# Designing a minibinder against a streptococcal nitroreductase

The target is a nitroreductase from Streptococcus. Its binding site combines an extended stretch near the N-terminus, neighbouring strands and helices, and several loops.

Target sequence: MPQPAILQAQAILVFVGDHNRASKAAQLHGSDFDAKGTENLLISSVDASLAGQNALLAAESLGYGGVFIGMIRHKAMAIAELFNLPDYTYPIFCIALGRPAQNHPVKPRLESEAIVFQEEYVEQGVEVIQAYDQVQTAYAGARQTESWSERMVAQFGQAEQPETKSILEKNKLL

The starting binder, 76 residues long: GLEVKKVIVVMFYDEDEDRTKYLLILVLRDEDDDDPAHDERVHVIVPADSDDPDLEFDATAERDGDGRPVVTAVPR

The two are predicted to dock like this:
Amino acid sequence: MPQPAILQAQAILVFVGDHNRASKAAQLHGSDFDAKGTENLLISSVDASLAGQNALLAAESLGYGGVFIGMIRHKAMAIAELFNLPDYTYPIFCIALGRPAQNHPVKPRLESEAIVFQEEYVEQGVEVIQAYDQVQTAYAGARQTESWSERMVAQFGQAEQPETKSILEKNKLL
Amino acid sequence: GLEVKKVIVVMFYDEDEDRTKYLLILVLRDEDDDDPAHDERVHVIVPADSDDPDLEFDATAERDGDGRPVVTAVPR
């Protein structure tokens, strides 16, 4: 008889793009406030991402492990309702924190020459991607998985994520 | 006892383990306390043999000997 999954309570940290405080500043000065636009989304998403990375590093310094979960945006309306997110805010990702997992082999990454350039960007040829797919497939081991390049095609071949669009519209960011 | 009032299920890909997992965010209410401000939130990560982004779970909760919620979740 199969056993039920063993569940561990995890702490989660939900990171929010947030222009709500800026709207209060506009109110203080009697100014109209419009947070729509791609620049505002970039600003708040970058700020939240920097805070998330800092939080993970801090948690790791205390002996915890963590994982970033961006797919909370696929349930953004439910998340926003649960956390009472006001106008000009949206959920971006969370970090699930817990006791350290077992050690894992170092996951291969693209070589630094493919992602770090001196002075100017250097486009990489498809052969760099093909080589990376081979390394990634070797790391994945027995589980049959799509290659990295196939996962990238799937990621960028789809229409806009409807939950992300819905929360941005509801909270006046689109 | 504890009643499960809400379950939010978020499928995600764990890149370190190269596998799909599910984050469950639960809202629990003590059956003897109907004040929503006292609801408890619990979150767990469940390894399940599925890649279904809409996978549902049957979840139950009870308190352990220290009064902490303990969740059992089974894929439906």

All structures and binding outcomes here come from computer modelling, and none is measured. Each design is compared with the template, the best binder up to that point.

## The central strands and their edges

Binder Ile25 rests against target Ile12. Where does Ile25Met stand relative to the template?

Prediction: Level with it. Methionine reaches target Ile79, Leu82 and Phe83 instead, while hydrogen bonds to target Tyr139 and Gln10 are lost elsewhere. Gains and losses may cancel.

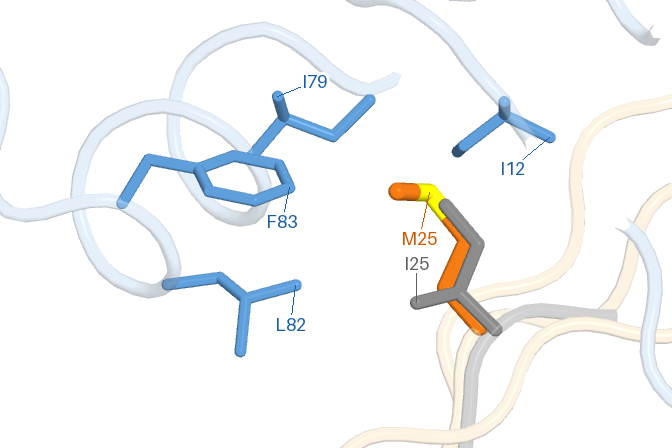
Ile25Met, with the old side chain in gray, the new in orange, and target Ile12, Ile79, Leu82 and Phe83 in blue. Here and below, any dashes link polar atoms that lie close in one sampled model; some don't hold up in repeat predictions, and the text doesn't count them.

Binder Glu15 forms a salt bridge and a backbone hydrogen bond with target Lys107. After Glu15Arg, how well does the binder bind?

Prediction: Probably about as well as before. Arginine brings like charges together, but keeps the backbone bond and lies along Lys107, which may compensate.

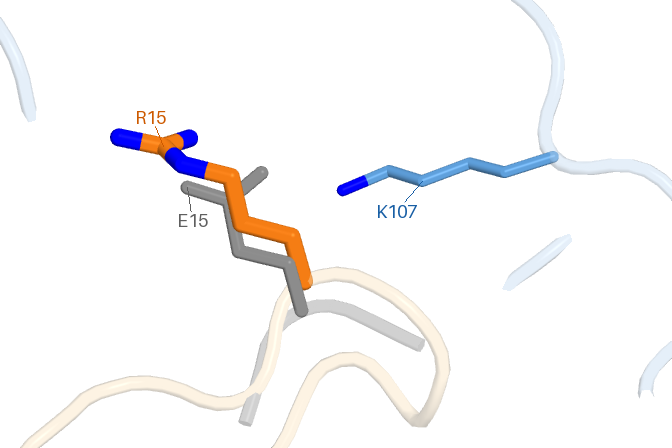
Glu15Arg beside target Lys107.

Binder Thr20 has no lasting target contact, and Val74 touches target Pro4. Is binding worse or better with Thr20Trp and Val74Phe?

Prediction: Neither. Tryptophan reaches target Met71 and phenylalanine stays on Pro4, but the added bulk brings no apparent net benefit.

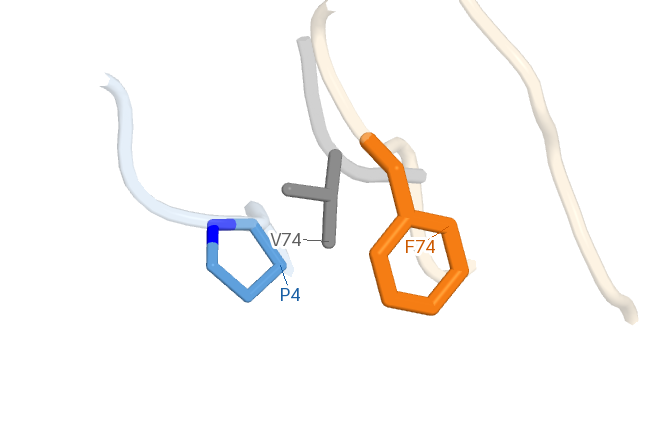
Val74Phe beside target Pro4.

Binder Leu23 contacts target Ile12 and Ile69, and Val46 contacts target Leu7. How does a design with Leu23Glu and Val46Gln compare?

Prediction: Far behind the template. The model cannot place it reliably, so its contacts are unknown. Polar groups probably suit these greasy surfaces poorly, though either substitution could be responsible.

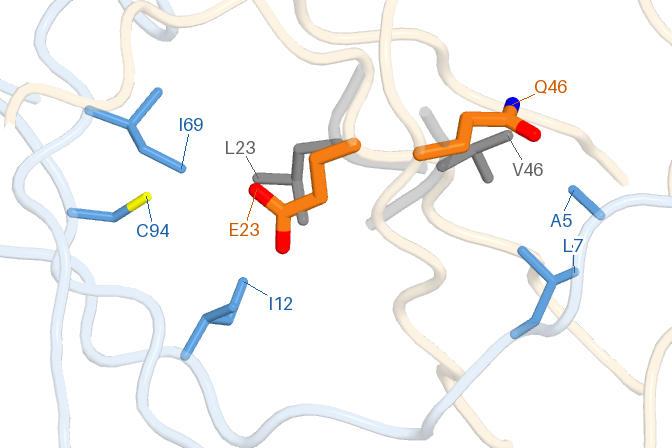
Leu23Glu and Val46Gln laid onto the template's pose, with target Leu7, Ile12 and Ile69.

Binder Arg19 sits near target Arg143, another positive charge. How well does the binder bind after Arg19Lys?

Prediction: Probably about as well as before. Lysine makes no persistent target contact, suggesting that the original repulsion costs little.

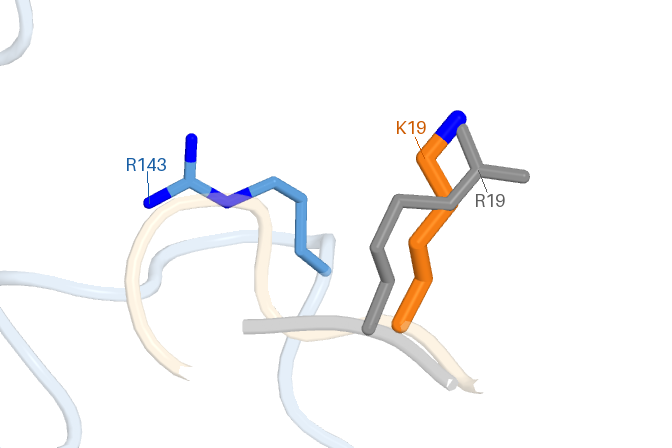
Arg19Lys near target Arg143.

Binder Leu23 lies against target Ile12 and Ile69. Does Leu23Met make binding worse or better?

Prediction: Neither. Methionine keeps both partners and adds target Cys94, while binder Val10 loses touch with target Lys75. A flexible hydrophobic chain seems an adequate stand-in for leucine.

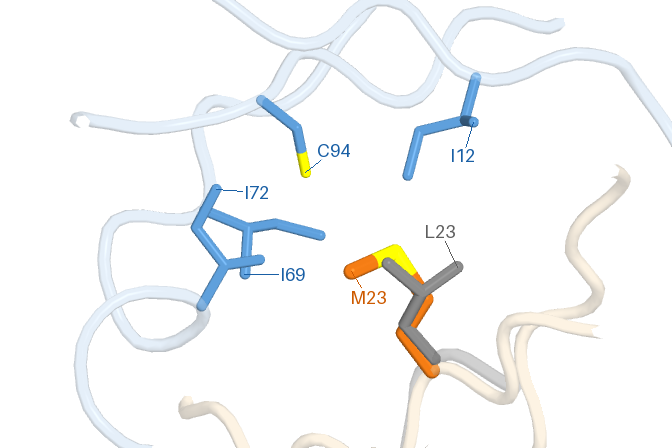
Leu23Met among target Ile12, Ile69, Ile72 and Cys94.

Binder His43 touches target Gln10 and Ile12 and bonds to the Gln10 backbone through both its ring and its own backbone. Binder Ala48 has no regular target partner. Where do His43Ala and Ala48Phe together leave the design?

Prediction: Ahead, and it becomes the template. Alanine keeps the backbone pairing and the Ile12 contact, while Phe48 finds no partner. Elsewhere, binder Pro69 settles against target Ala9 and binder Glu17 hydrogen-bonds to target His104. A smaller residue at 43 may let the strands fit more closely, but the credit belongs to the pair.

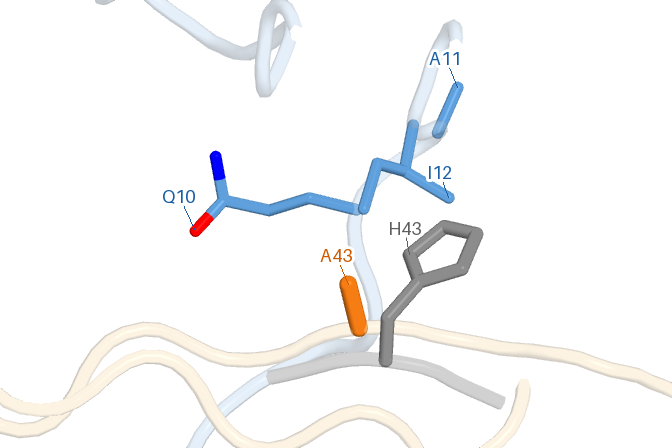
His43Ala beside target Gln10, Ala11 and Ile12.

Binder Val9 and Val71 make backbone hydrogen bonds to target Lys75 and Leu7, respectively. After Val9Leu and Val71Leu, how well does the binder bind?

Prediction: Probably less well. Both bonds survive and Leu71 leans on Leu7, but binder Pro69 loses its backbone pairing with target Ala9, and the hydrogen bond to target His104 disappears. Leucine favors strands less than valine does, which may unsettle the sheet.

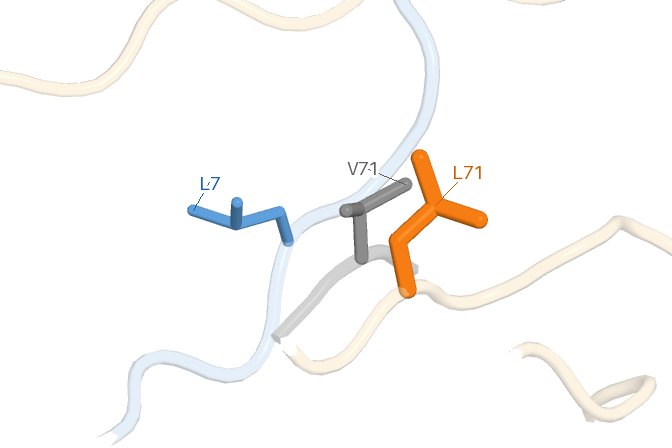
Val71Leu beside target Leu7.

Binder Arg68 makes no sustained contact with the target. Is binding worse or better with Arg68Glu?

Prediction: Unchanged. Glutamate also stays free of the target, which probably explains why the charge reversal is tolerated.

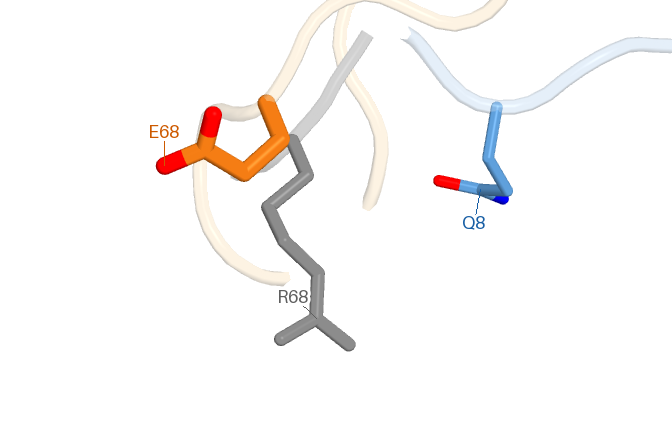
Arg68Glu near target Gln8.

## The face toward the target's helices

Binder Val27 only grazes target Leu82. Where does Val27Phe stand relative to the template?

Prediction: Ahead, and it becomes the new template. Phenylalanine sits firmly against Leu82. Its larger ring probably spans a gap that valine leaves open, burying more hydrophobic surface.

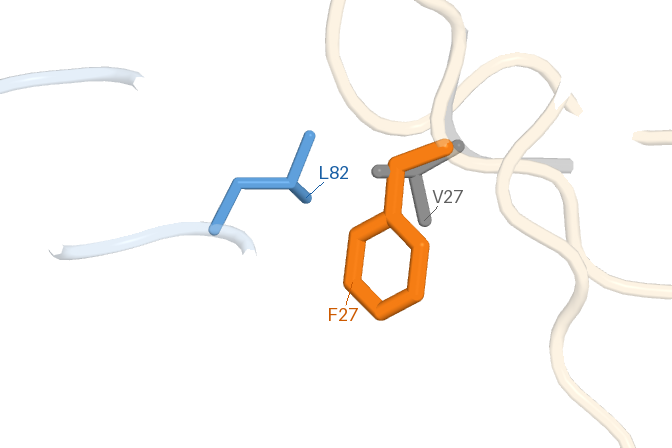
Val27Phe beside target Leu82.

Binder Ile25 touches target Ile12, while Arg41 lies against target Leu82 and Phe83 and hydrogen-bonds to the Leu82 backbone. How well does the binder bind after Ile25Gly and Arg41Gln?

Prediction: Probably far less well. Glycine loses the Ile12 contact, and glutamine merely brushes Phe83. Lost packing, the missing hydrogen bond and a floppier strand could all contribute.

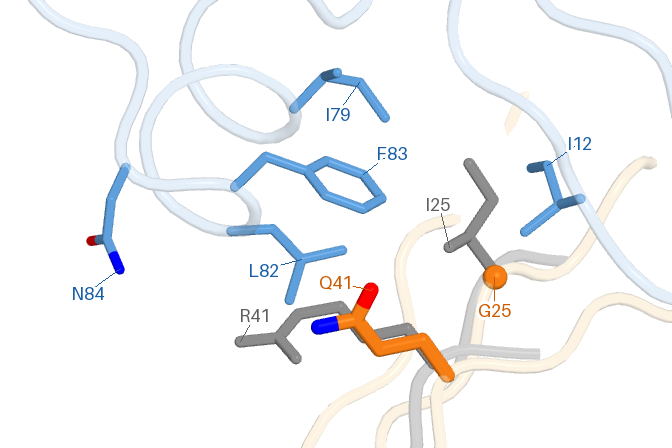
Arg41Gln and Ile25Gly with target Ile12, Ile79, Leu82 and Phe83.

Binder Phe12 rests on target Ile69 and Met71. Is binding worse or better with Phe12Glu?

Prediction: Worse. Glutamate keeps both neighbours and hydrogen-bonds to the Met71 backbone, but binder Asp18 loses its salt bridge with target Lys107. Burying a charge against nonpolar residues probably costs more than the new bond returns.

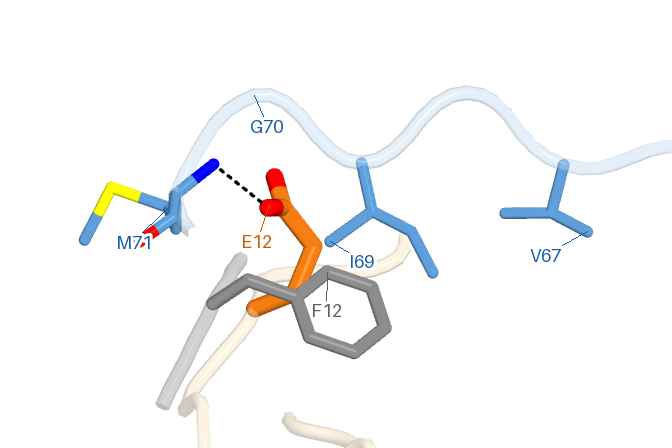
Phe12Glu beside target Val67, Ile69 and Met71.

## The charged loop and the surrounding strands

Binder Lys21 has no consistent contact with the target. How does Lys21Ser compare with the template?

Prediction: It falls behind. Serine has no partner either, yet the binder loses contacts with target Tyr139 and His104, and its contacts around target Ala9 rearrange. The effect appears indirect, and its cause is unclear.

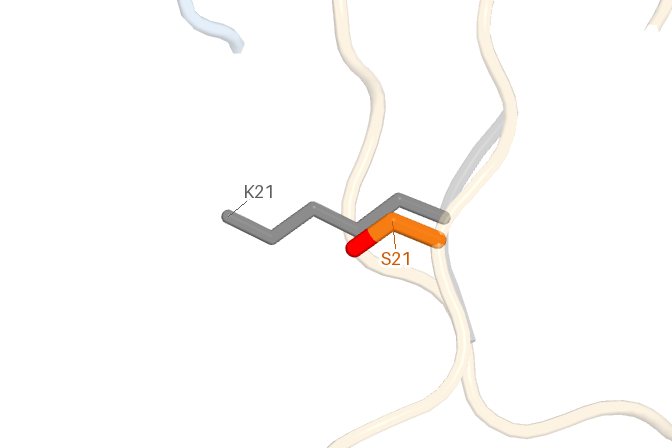
Lys21Ser, with no target residue close enough to be drawn.

Binder Ala73 pairs its backbone with that of target Ala5. After Ala73Leu, how well does the binder bind?

Prediction: Probably much less well. The pairing persists, so the contacts do not explain the drop. Leucine may simply be too bulky here.

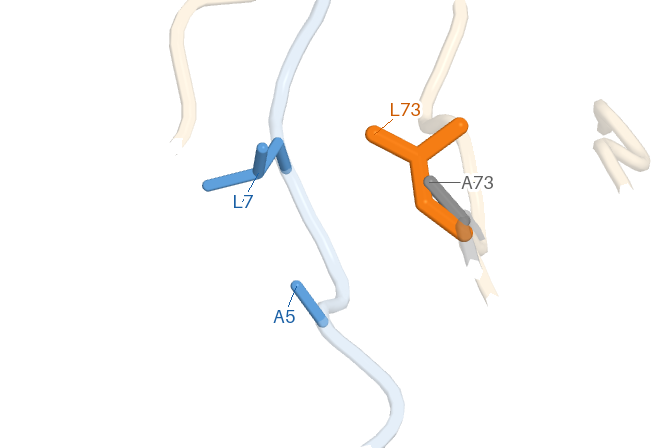
Ala73Leu beside target Ala5 and Leu7.

In this template, binder Glu15 forms salt bridges with target Lys107 and Arg151, plus a backbone hydrogen bond to Lys107. Does Glu15Lys make binding worse or better?

Prediction: Much worse. Lysine retains only the backbone bond, and binder Ala43 shifts its pairing from target Gln10 to Ala9. Charge alone is an incomplete explanation, since arginine is tolerated in the starting binder. There, however, glutamate has no bridge to Arg151 to lose, and arginine gains side-chain contact with Lys107.

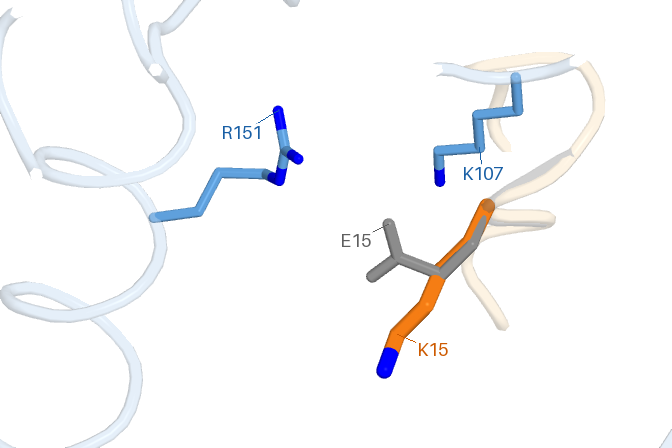
Glu15Lys near target Lys107 and Arg151.

Binder Met11 lightly touches target Met71, and Val74 rests on target Pro4. Where does a design with Met11Pro and Val74Thr stand?

Prediction: Behind the template, although both contacts remain much the same. Proline removes a backbone hydrogen-bond donor from a strand and threonine is more polar than valine, so either might be the cause.

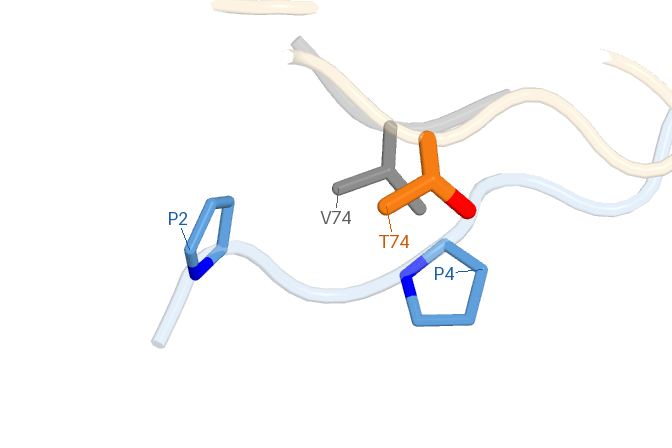
Val74Thr beside target Pro2 and Pro4.

Binder Glu17 lies against target His104. How well does the binder bind after Glu17Asp?

Prediction: Probably about as well as before. The shorter acid still reaches His104, which seems sufficient even though binder Asp16 loses its backbone bond to target Tyr139.

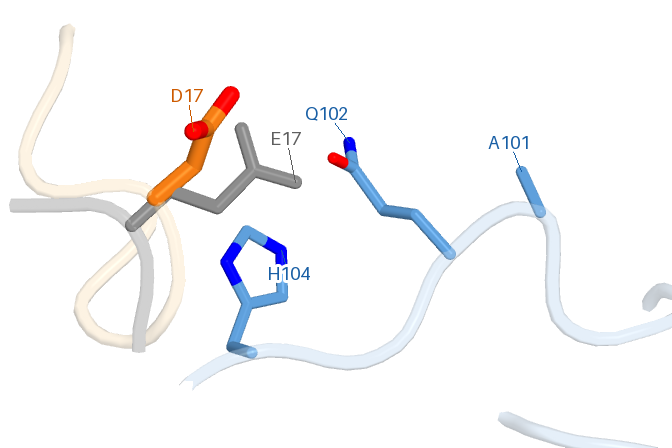
Glu17Asp near target Gln102 and His104.

Binder Val7 has no stable target contact, while Ala43 pairs with the backbone of target Gln10 and touches target Ile12. Is binding worse or better with Val7Leu and Ala43His?

Prediction: Much worse. Leu7 of the binder finds no partner, and histidine regains its Gln10 contacts. However, binder Lys6 loses its salt bridge with target Glu81, and binder Ile8 leaves target Ile79 and Leu82. This fits a preference for a small residue at 43, but Val7Leu sits between the disturbed residues and could equally be responsible.

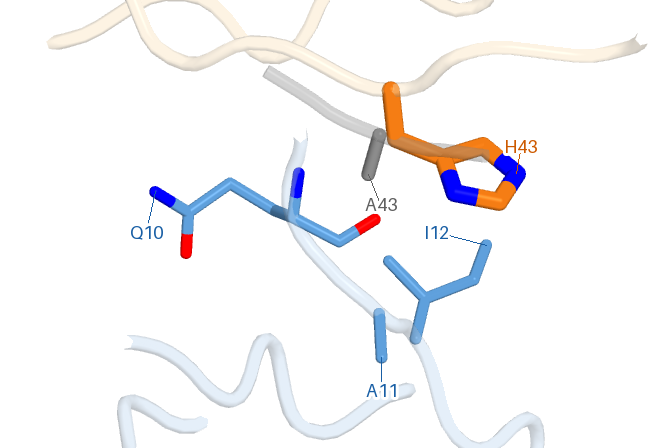
Ala43His beside target Gln10, Ala11 and Ile12.

## The whole interface

The best design carries Val27Phe, His43Ala and Ala48Phe. It is predicted to bind far better than the starting binder, and its interface is modelled with confidence.

Final sequence: GLEVKKVIVVMFYDEDEDRTKYLLILFLRDEDDDDPAHDERVAVIVPFDSDDPDLEFDATAERDGDGRPVVTAVPR

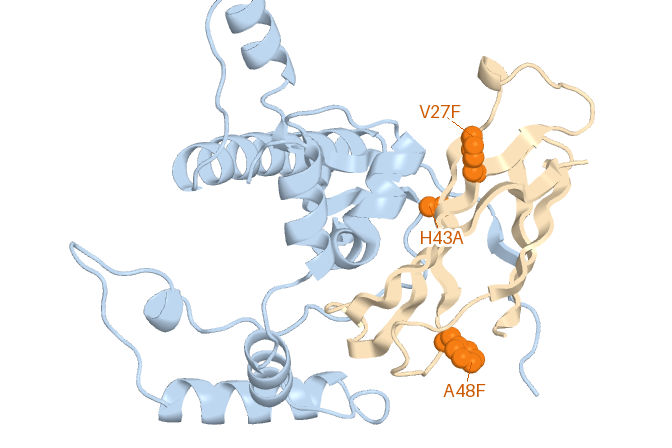
The final complex, with the target pale blue, the binder pale orange, and side chains that differ from the start as orange spheres.

What does this target want from a binder?

The predictions favor backbone pairing along the target's N-terminal stretch: binder Ala73 with target Ala5, Val71 with Leu7, Pro69 with Ala9, and Ala43 with Gln10. Alanine is preferred to leucine at 73. It also looks suitable at 43, though that evidence comes only from paired substitutions.

They also favor a hydrophobic face. Binder Ile8, Val10 and Phe12 cover the target surface from Ile69 to Leu82, and binder Val44 and Val46 cover target Leu7. Binder positions 23 and 25 accept methionine as well as their branched originals. Phenylalanine at 27, against target Leu82, is the one gain traced to a single substitution.

Around this face, the favored design keeps complementary polar groups: binder Glu15 toward target Lys107 and Arg151, Asp18 toward Lys107, Lys6 toward Glu81, and Arg41 at the Leu82 backbone. Binder positions 17, 19 and 68 tolerate the swaps tried.

The predictions argue against acids on the hydrophobic face, lysine at 15 and serine at 21. Designs that put glycine or proline into these strands, or leucine in place of their valines, are also predicted to bind less well, though each carries a second substitution.